Researcher: The target is an alpha/beta fold hydrolase from Lactobacillus, possibly just one domain of it.

Target sequence: MLFETSDNIKINYKLTGKGKTIVLVNGFGAYQEIWSAQVSFLNNLGYQVLTYDHRNMGKSQRTEKGHNIVRLTQDLEELISFLKIKQATFMGHSMGASIIFCLIKKMANCS

Starting binder: MLEEFEFEYDPVDPEAEELRRLLLELIKESPSVGLHVVYDQETDIVLVAVRRDGKIYVGRFRVER

Backbone model:
Amino acid sequence: MLFETSDNIKINYKLTGKGKTIVLVNGFGAYQEIWSAQVSFLNNLGYQVLTYDHRNMGKSQRTEKGHNIVRLTQDLEELISFLKIKQATFMGHSMGASIIFCLIKKMANCS
Amino acid sequence: MLEEFEFEYDPVDPEAEELRRLLLELIKESPSVGLHVVYDQETDIVLVAVRRDGKIYVGRFRVER
Repeated sequence: MLFETSDNIKINYKLTGKGKTIVLVNGFGAYQEIWSAQVSFLNNLGYQVLTYDHRNMGKSQRTEKGHNIVRLTQDLEELISFLKIKQATFMGHSMGASIIFCLIKKMANCS
Repeated sequence: MLEEFEFEYDPVDPEAEELRRLLLELIKESPSVGLHVVYDQETDIVLVAVRRDGKIYVGRFRVER
């Protein structure tokens, strides 16, 4: 599936399963298929799982634009808004952890 | 195989146990060093895991506001 960001970059994503949503956030140079075992495990536990490829990685559009944590976090925010996901559990590693911390910081600044 | 040290600044939180279990499953498939994070929007619980010297160290936090 493809989603287009506010700066016109196409992001490849997959949404599988039912229940509370878990978002798996990739590290640098990774692609969403690296999560295949975790997705199956989480789906079997009754979770809906969202995976996606960051801009310029995997099956997402190649671009010179927005290769920074702030834009990558905004891509995630836009994707979950597009999918109408109100609440999620975010899980990430390395760069994915940095994106999650950026997301947390943005939420704190809005209060 | 796995030793856990929790860096807790809040009282023990039973809601965090399910998230901790999920985090450990995530780490099982990742051989790399580095930071693993779980953030749950419903509870504002944050779990942070670091793999070092064959051990996993887990910290638990809650986002304030």

Modeller: Every structure and outcome here is a computed view of the interface, not a laboratory measurement.

Researcher: Would a binder variant with E18F, V37M and Q41L be preferred over the starting sequence?

Modeller: No, the starting sequence is predicted to bind better. Phe18 trades a hydrogen bond to the target's Tyr47 for nonpolar contact, and Leu41 loses the glutamine's side-chain bond to the target's Ala88 backbone. Met37 extends its reach to the target's Ile104. The lost polar bonds may matter, but no change is isolated.

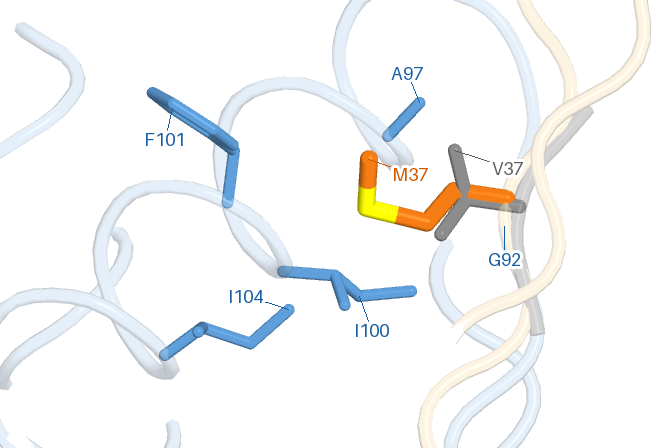
V37M beside the target's Gly92, Ala97, Ile100, Phe101 and Ile104, with the old side chain gray, the new one orange and target residues blue. Each close-up shows one of several predicted models, with close polar atoms joined by dashes; only those that persist from model to model count as bonds in the text.

Researcher: Do Y39I, Q41W and E42Y make the binder stickier?

Modeller: No, it is predicted to be far less sticky. In the parent sequence, Tyr39 and Gln41 pair backbones with the target's Phe90 and Ala88, and Glu42 forms a salt bridge to its Lys20. The variant cannot be placed reliably, so its contacts offer no explanation.

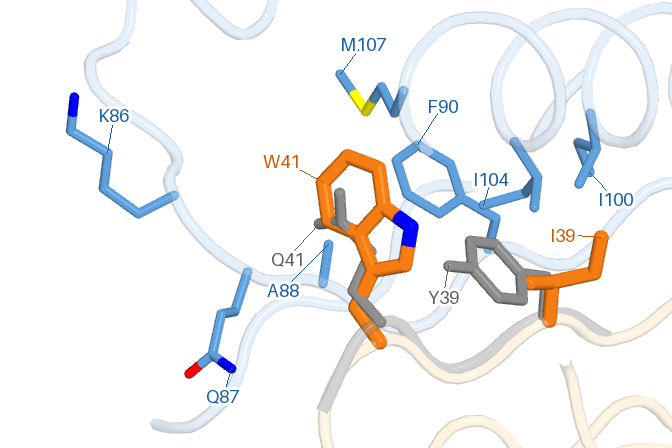
Q41W and Y39I near the target's Gln87, Ala88, Phe90 and Met107.

Researcher: Say what L26N does to the interaction.

Modeller: Nothing notable; the predicted interaction holds. This residue in the binder's helix shifts from the target's Trp35 to its Met91. Asparagine is polar but close to leucine in size, which may be enough here.

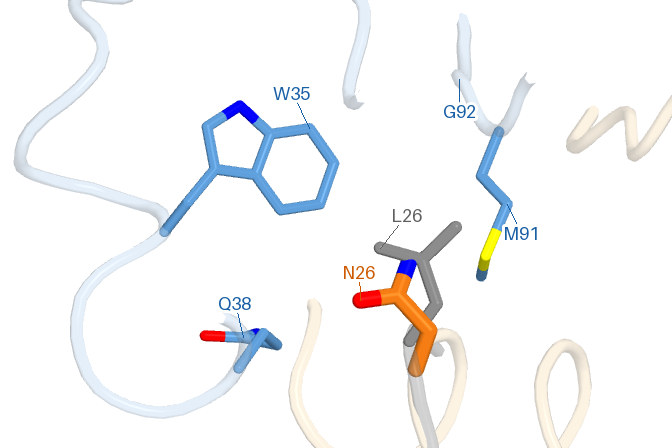
L26N near the target's Trp35, Gln38, Met91 and Gly92.

Researcher: Explain what S30F does to binding.

Modeller: It enhances predicted binding and joins the parent sequence. Serine, in the loop after the binder's helix, only grazes the target's His93. Phenylalanine lies against the target's Ile34, Trp35 and His93, probably covering a largely nonpolar patch that serine is too small to reach.

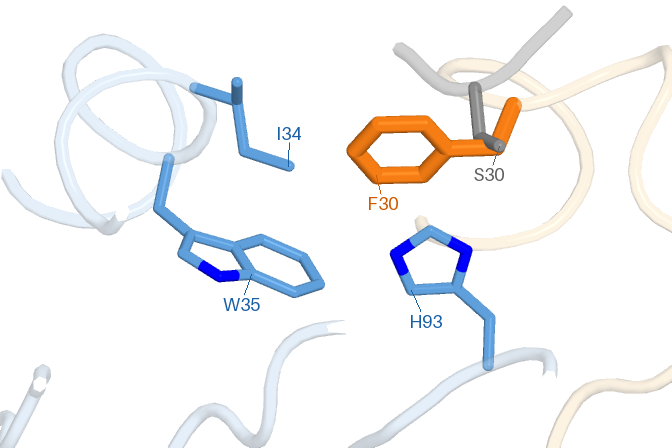
S30F with the target's Ile34, Trp35 and His93.

Researcher: Would V37P be preferred over the parent sequence?

Modeller: No, the parent is expected to bind far better. Residue 37 sits in the binder's first strand, which runs alongside a target strand. Proline retains a backbone bond to the target's Gly92 and the contacts with its Ala97, Ile100 and Phe101. However, it lacks an amide hydrogen and restricts the backbone, so it likely strains the pairing.

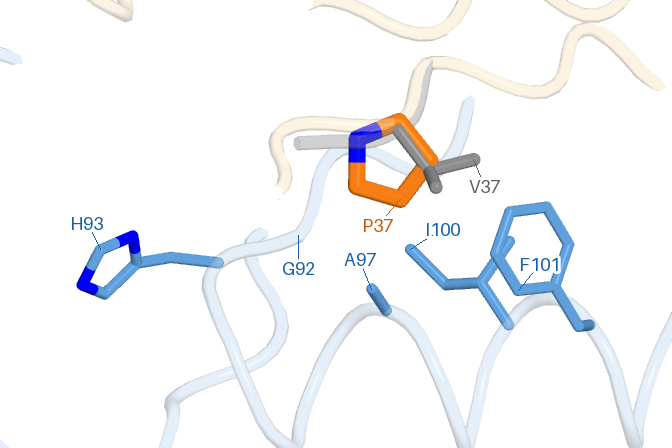
V37P among the target's Gly92, Ala97, Ile100 and Phe101.

Researcher: Does D40E make the binder stickier?

Modeller: No, it is modelled as about equally sticky. In the current parent, Asp40 on the first strand forms a salt bridge with the target's Lys20 and a hydrogen bond with its Thr89. The longer glutamate loses both, suggesting they contribute little.

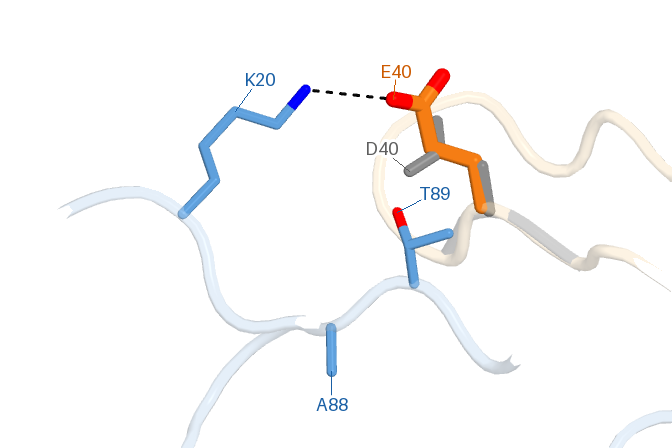
D40E near the target's Lys20, Ala88 and Thr89.

Researcher: What does E29M do to the interaction?

Modeller: The predicted interaction holds. At the end of the binder's helix, methionine gives up glutamate's hydrogen bond to the target's Gln38, stays against that residue and also reaches its Phe41. The bond may be dispensable, or offset by the added contact.

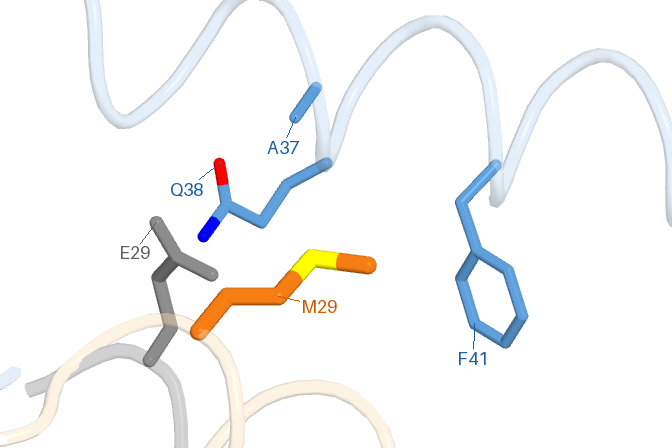
E29M beside the target's Gln38 and Phe41.

Researcher: Explain what R65M does to binding.

Modeller: It leaves predicted binding unchanged. The binder's last residue goes from brushing the target's Met107 to resting against Met107 and Ala108. Chain ends are often mobile, which may limit the value of such contact.

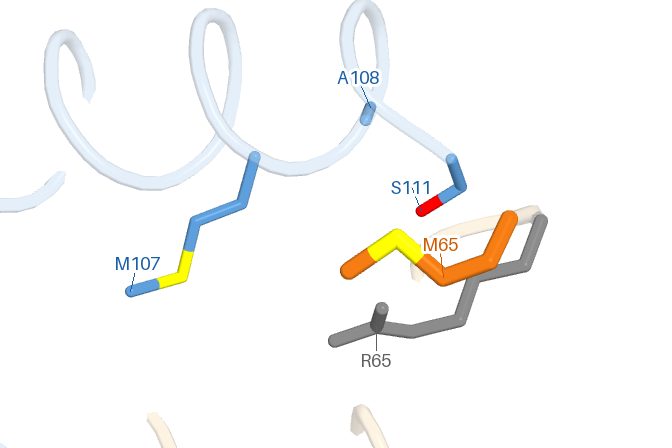
R65M near the target's Met107, Ala108 and Ser111.

Researcher: Would V48F be preferred over the parent?

Modeller: No; neither is predicted to bind better. Valine on the binder's second strand sits against the target's Phe101, whereas the larger ring hardly meets it. The binder's Phe61 picks up that contact, perhaps compensating.

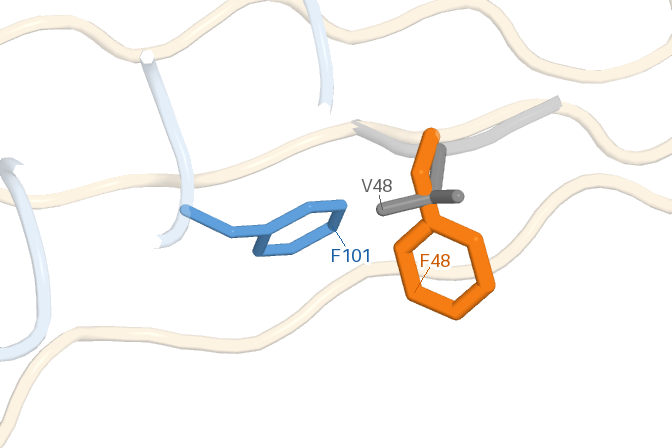
V48F with the target's Phe101.

Researcher: Is the binder stickier with E18D?

Modeller: No, about equally sticky in the prediction. The shorter aspartate on the binder's helix loses the hydrogen bond to the target's Tyr47, and the binder's Asp40 loses its salt bridge. Neither link seems essential.

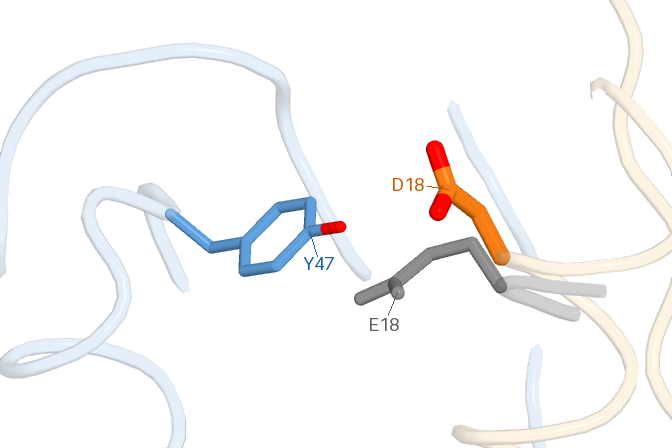
E18D near the target's Tyr47.

Researcher: Say what E29Q does to the interaction.

Modeller: Nothing notable is predicted. Glutamine keeps both the hydrogen bond and the close contact with the target's Gln38, so the negative charge appears unnecessary.

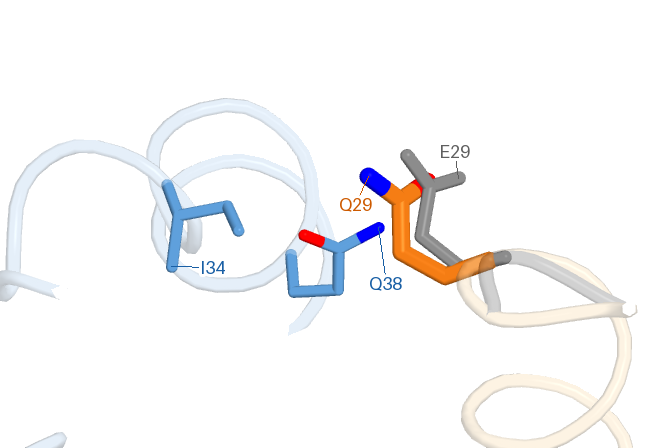
E29Q near the target's Ile34 and Gln38.

Researcher: How does V33S affect binding?

Modeller: It enhances computed binding and is carried forward. Both side chains touch the target's His93, and the binder's nearby Leu35 regains contact with the target's Phe101. Those contacts explain little. A small, unbranched residue may let this loop lead more comfortably into the first strand.

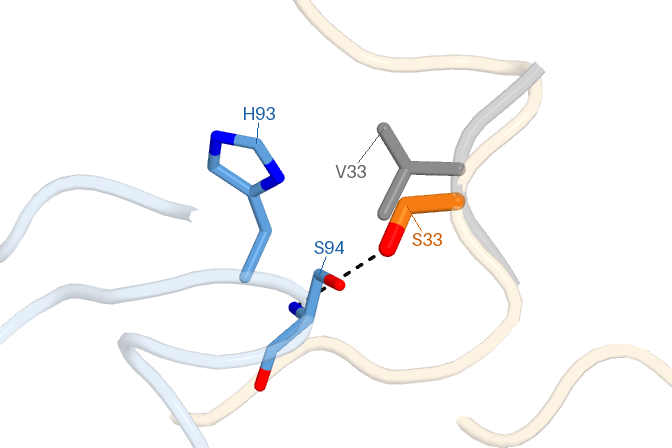
V33S beside the target's His93 and Ser94.

Researcher: Would L19A, F30L and E64D together be preferred over the parent?

Modeller: No, the parent is predicted to bind far better. Leu30 keeps the target's Trp35 but loses its Ile34 and His93, and the binder's Leu26 comes away from Trp35. Ala19 and Asp64 lose only faint contacts. Shrinking residue 30 is a plausible cause, though removing Leu19 could also unsettle the binder's helix.

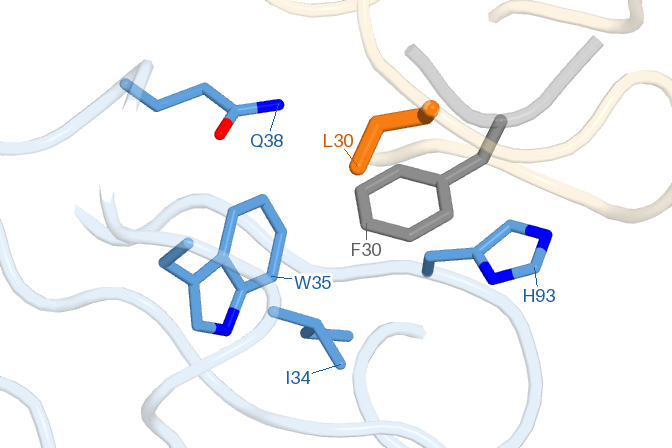
F30L with the target's Ile34, Trp35, Gln38 and His93.

Researcher: Does V37A make the binder stickier?

Modeller: No, it is expected to be less sticky. Alanine preserves the backbone bond to the target's Gly92 and touches its Ala97 and Phe101, but falls short of Ile100. Valine probably fills this hydrophobic space better, and its branched shape favors a strand.

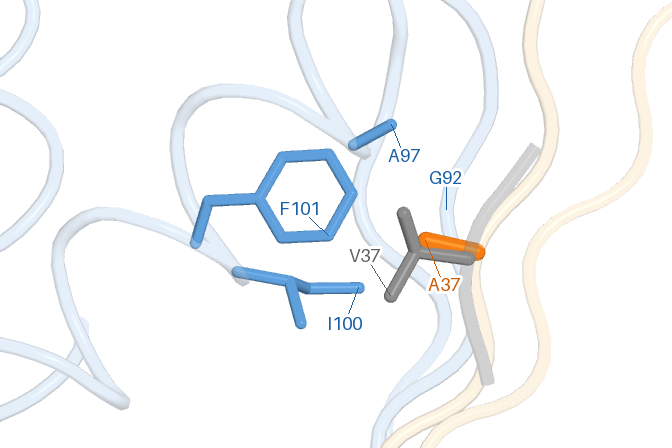
V37A among the target's Gly92, Ala97, Ile100 and Phe101.

Researcher: Say what L22W, H36Q and R65Y do to the interaction.

Modeller: They greatly loosen the predicted interaction. Trp22 on the binder's helix adds the target's Leu42 and Thr89 to leucine's partners, Ile22 and Met91. Gln36 stays against the target's His93, and Tyr65 reaches its Met107 and Ala108. Meanwhile, the binder's Val46 and Val48 lose the target's Ile104 and Phe101. Added bulk may displace the second strand, but the changes cannot be separated.

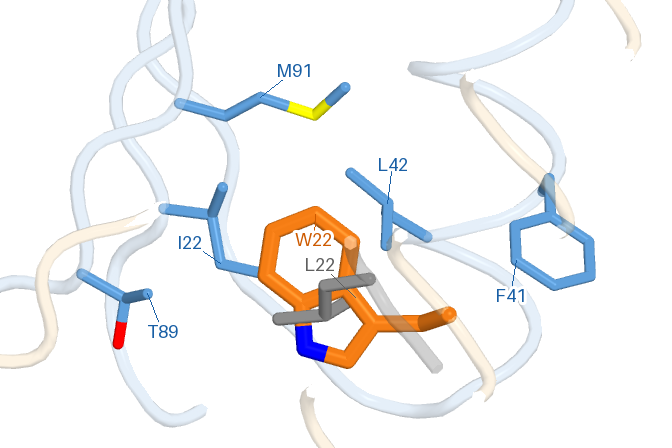
L22W among the target's Ile22, Leu42, Thr89 and Met91.

Researcher: Explain what Y39F does to binding.

Modeller: It impairs predicted binding. Phenylalanine keeps the backbone bond to the target's Phe90 and the contacts with its Phe90, Ile104 and Met107, but loses Ile100. The hydroxyl has no apparent hydrogen bond to the target, so the cost may come from reduced reach in this setting.

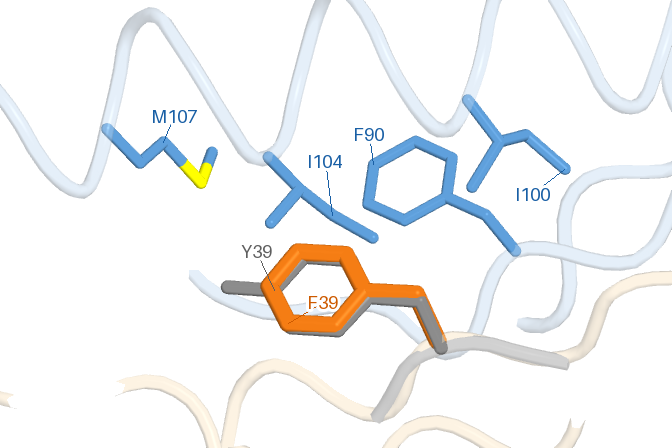
Y39F with the target's Phe90, Ile100, Ile104 and Met107.

Researcher: Would L35F be preferred over the parent?

Modeller: No, the parent is modelled as the better binder. At the start of the first strand, both residues pair with the target's Ser94 backbone and touch its Ala97 and Phe101. The contacts do not explain the drop, though a rigid ring may fit less well than leucine.

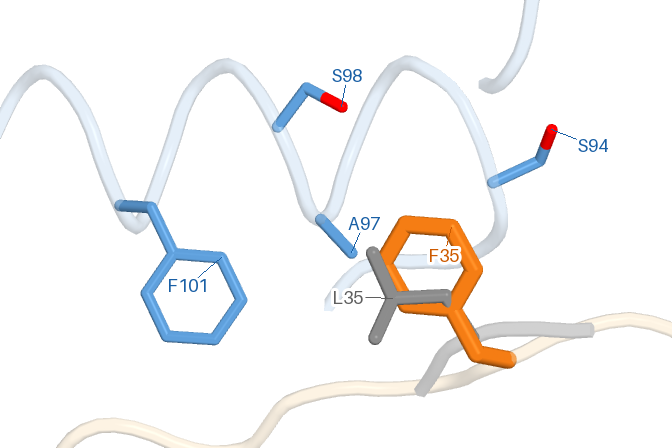
L35F beside the target's Ser94, Ala97 and Phe101.

Researcher: Do E29A, H36W and Y39F make the binder stickier?

Modeller: Yes, it is predicted to be stickier, and all three enter the parent sequence. Ala29 still touches the target's Gln38, without the hydrogen bond. Trp36 offers the target's His93 a broader ring, and Phe39 this time retains the target's Ile100. Since Y39F alone is unfavorable, the gain presumably depends on one or both of the other changes. Tryptophan is a plausible contributor, but no variant isolates it.

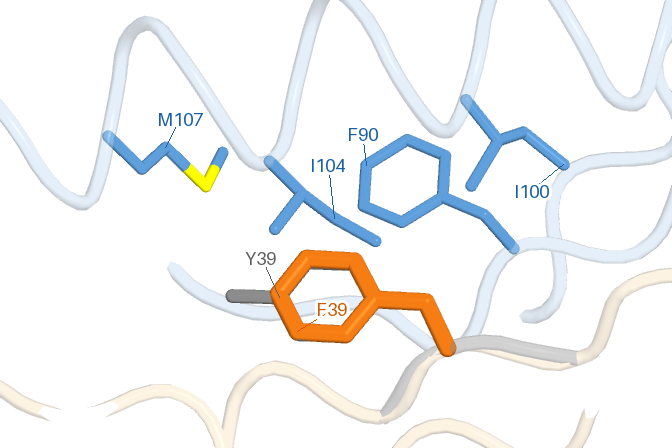
Y39F among the target's Phe90, Ile100, Ile104 and Met107.

Researcher: What does L26A do to the interaction?

Modeller: It loosens the predicted interaction. Leucine now touches the target's Trp35, Met91 and Gly92, while alanine keeps only Met91. The binder's Ser33, Leu35 and Phe39 also lose contacts. Asparagine gives up Trp35 without penalty in an earlier parent, so side-chain volume may matter more than that particular contact.

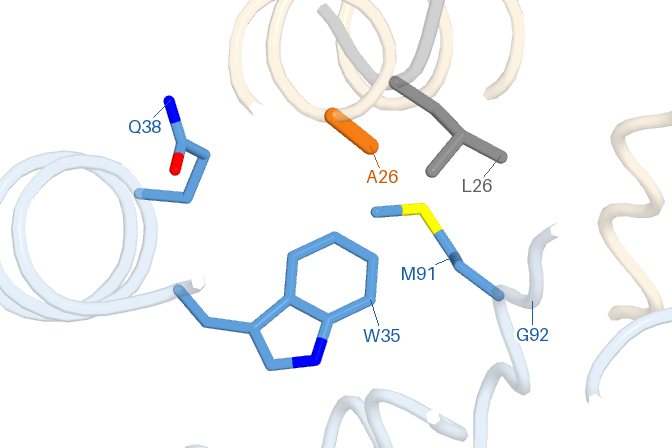
L26A near the target's Trp35, Met91 and Gly92.

Researcher: Which design comes out best overall?

Modeller: The one carrying E29A, S30F, V33S, H36W and Y39F. It is predicted to bind far better than the starting sequence, with a confidently modelled interface.

Final binder: MLEEFEFEYDPVDPEAEELRRLLLELIKAFPSSGLWVVFDQETDIVLVAVRRDGKIYVGRFRVER

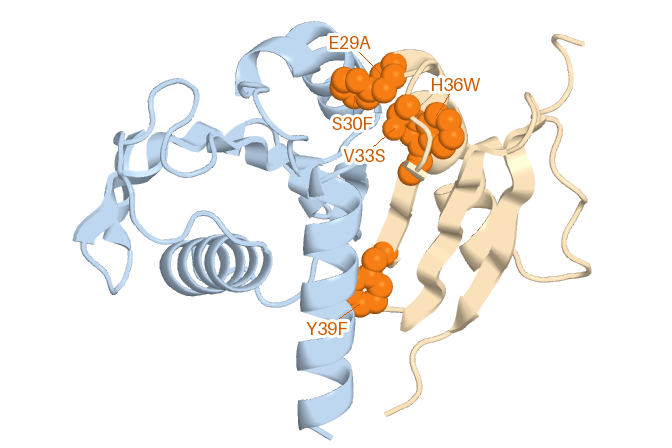
The final complex, with the target pale blue, the binder pale orange and side chains that differ from the start shown as orange spheres.

Researcher: What does this target want from a binder?

Modeller: The predictions favor a strand that pairs with the target's backbone, with binder residues 35, 37, 39 and 41 meeting the target's Ser94, Gly92, Phe90 and Ala88. Its side chains cover a hydrophobic surface formed by the target's Phe90, Ala97, Ile100, Phe101, Ile104 and Met107, with help from the binder's Val46, Val48 and Val63. Leucine suits position 35, valine 37 and an aromatic ring 39. Phenylalanine at 39 is favored only alongside Ala29 and Trp36, and both variants that replace Gln41, among other changes, fare worse.

On the binder's helix and the following loop, the predictions favor medium-sized residues at 22 and 26 against the target's Met91, though 22 is never varied alone. They also favor phenylalanine at 30 over the target's Ile34, Trp35 and His93, and a small serine at 33. The polar links from binder positions 18, 29 and 40 appear dispensable, and extra contact at 65 brings no predicted gain.

They argue against proline or alanine at 37, alanine at 26 and phenylalanine at 35. Added bulk seems useful where it covers open target surface, as at 30, and unhelpful where a smaller side chain already fits.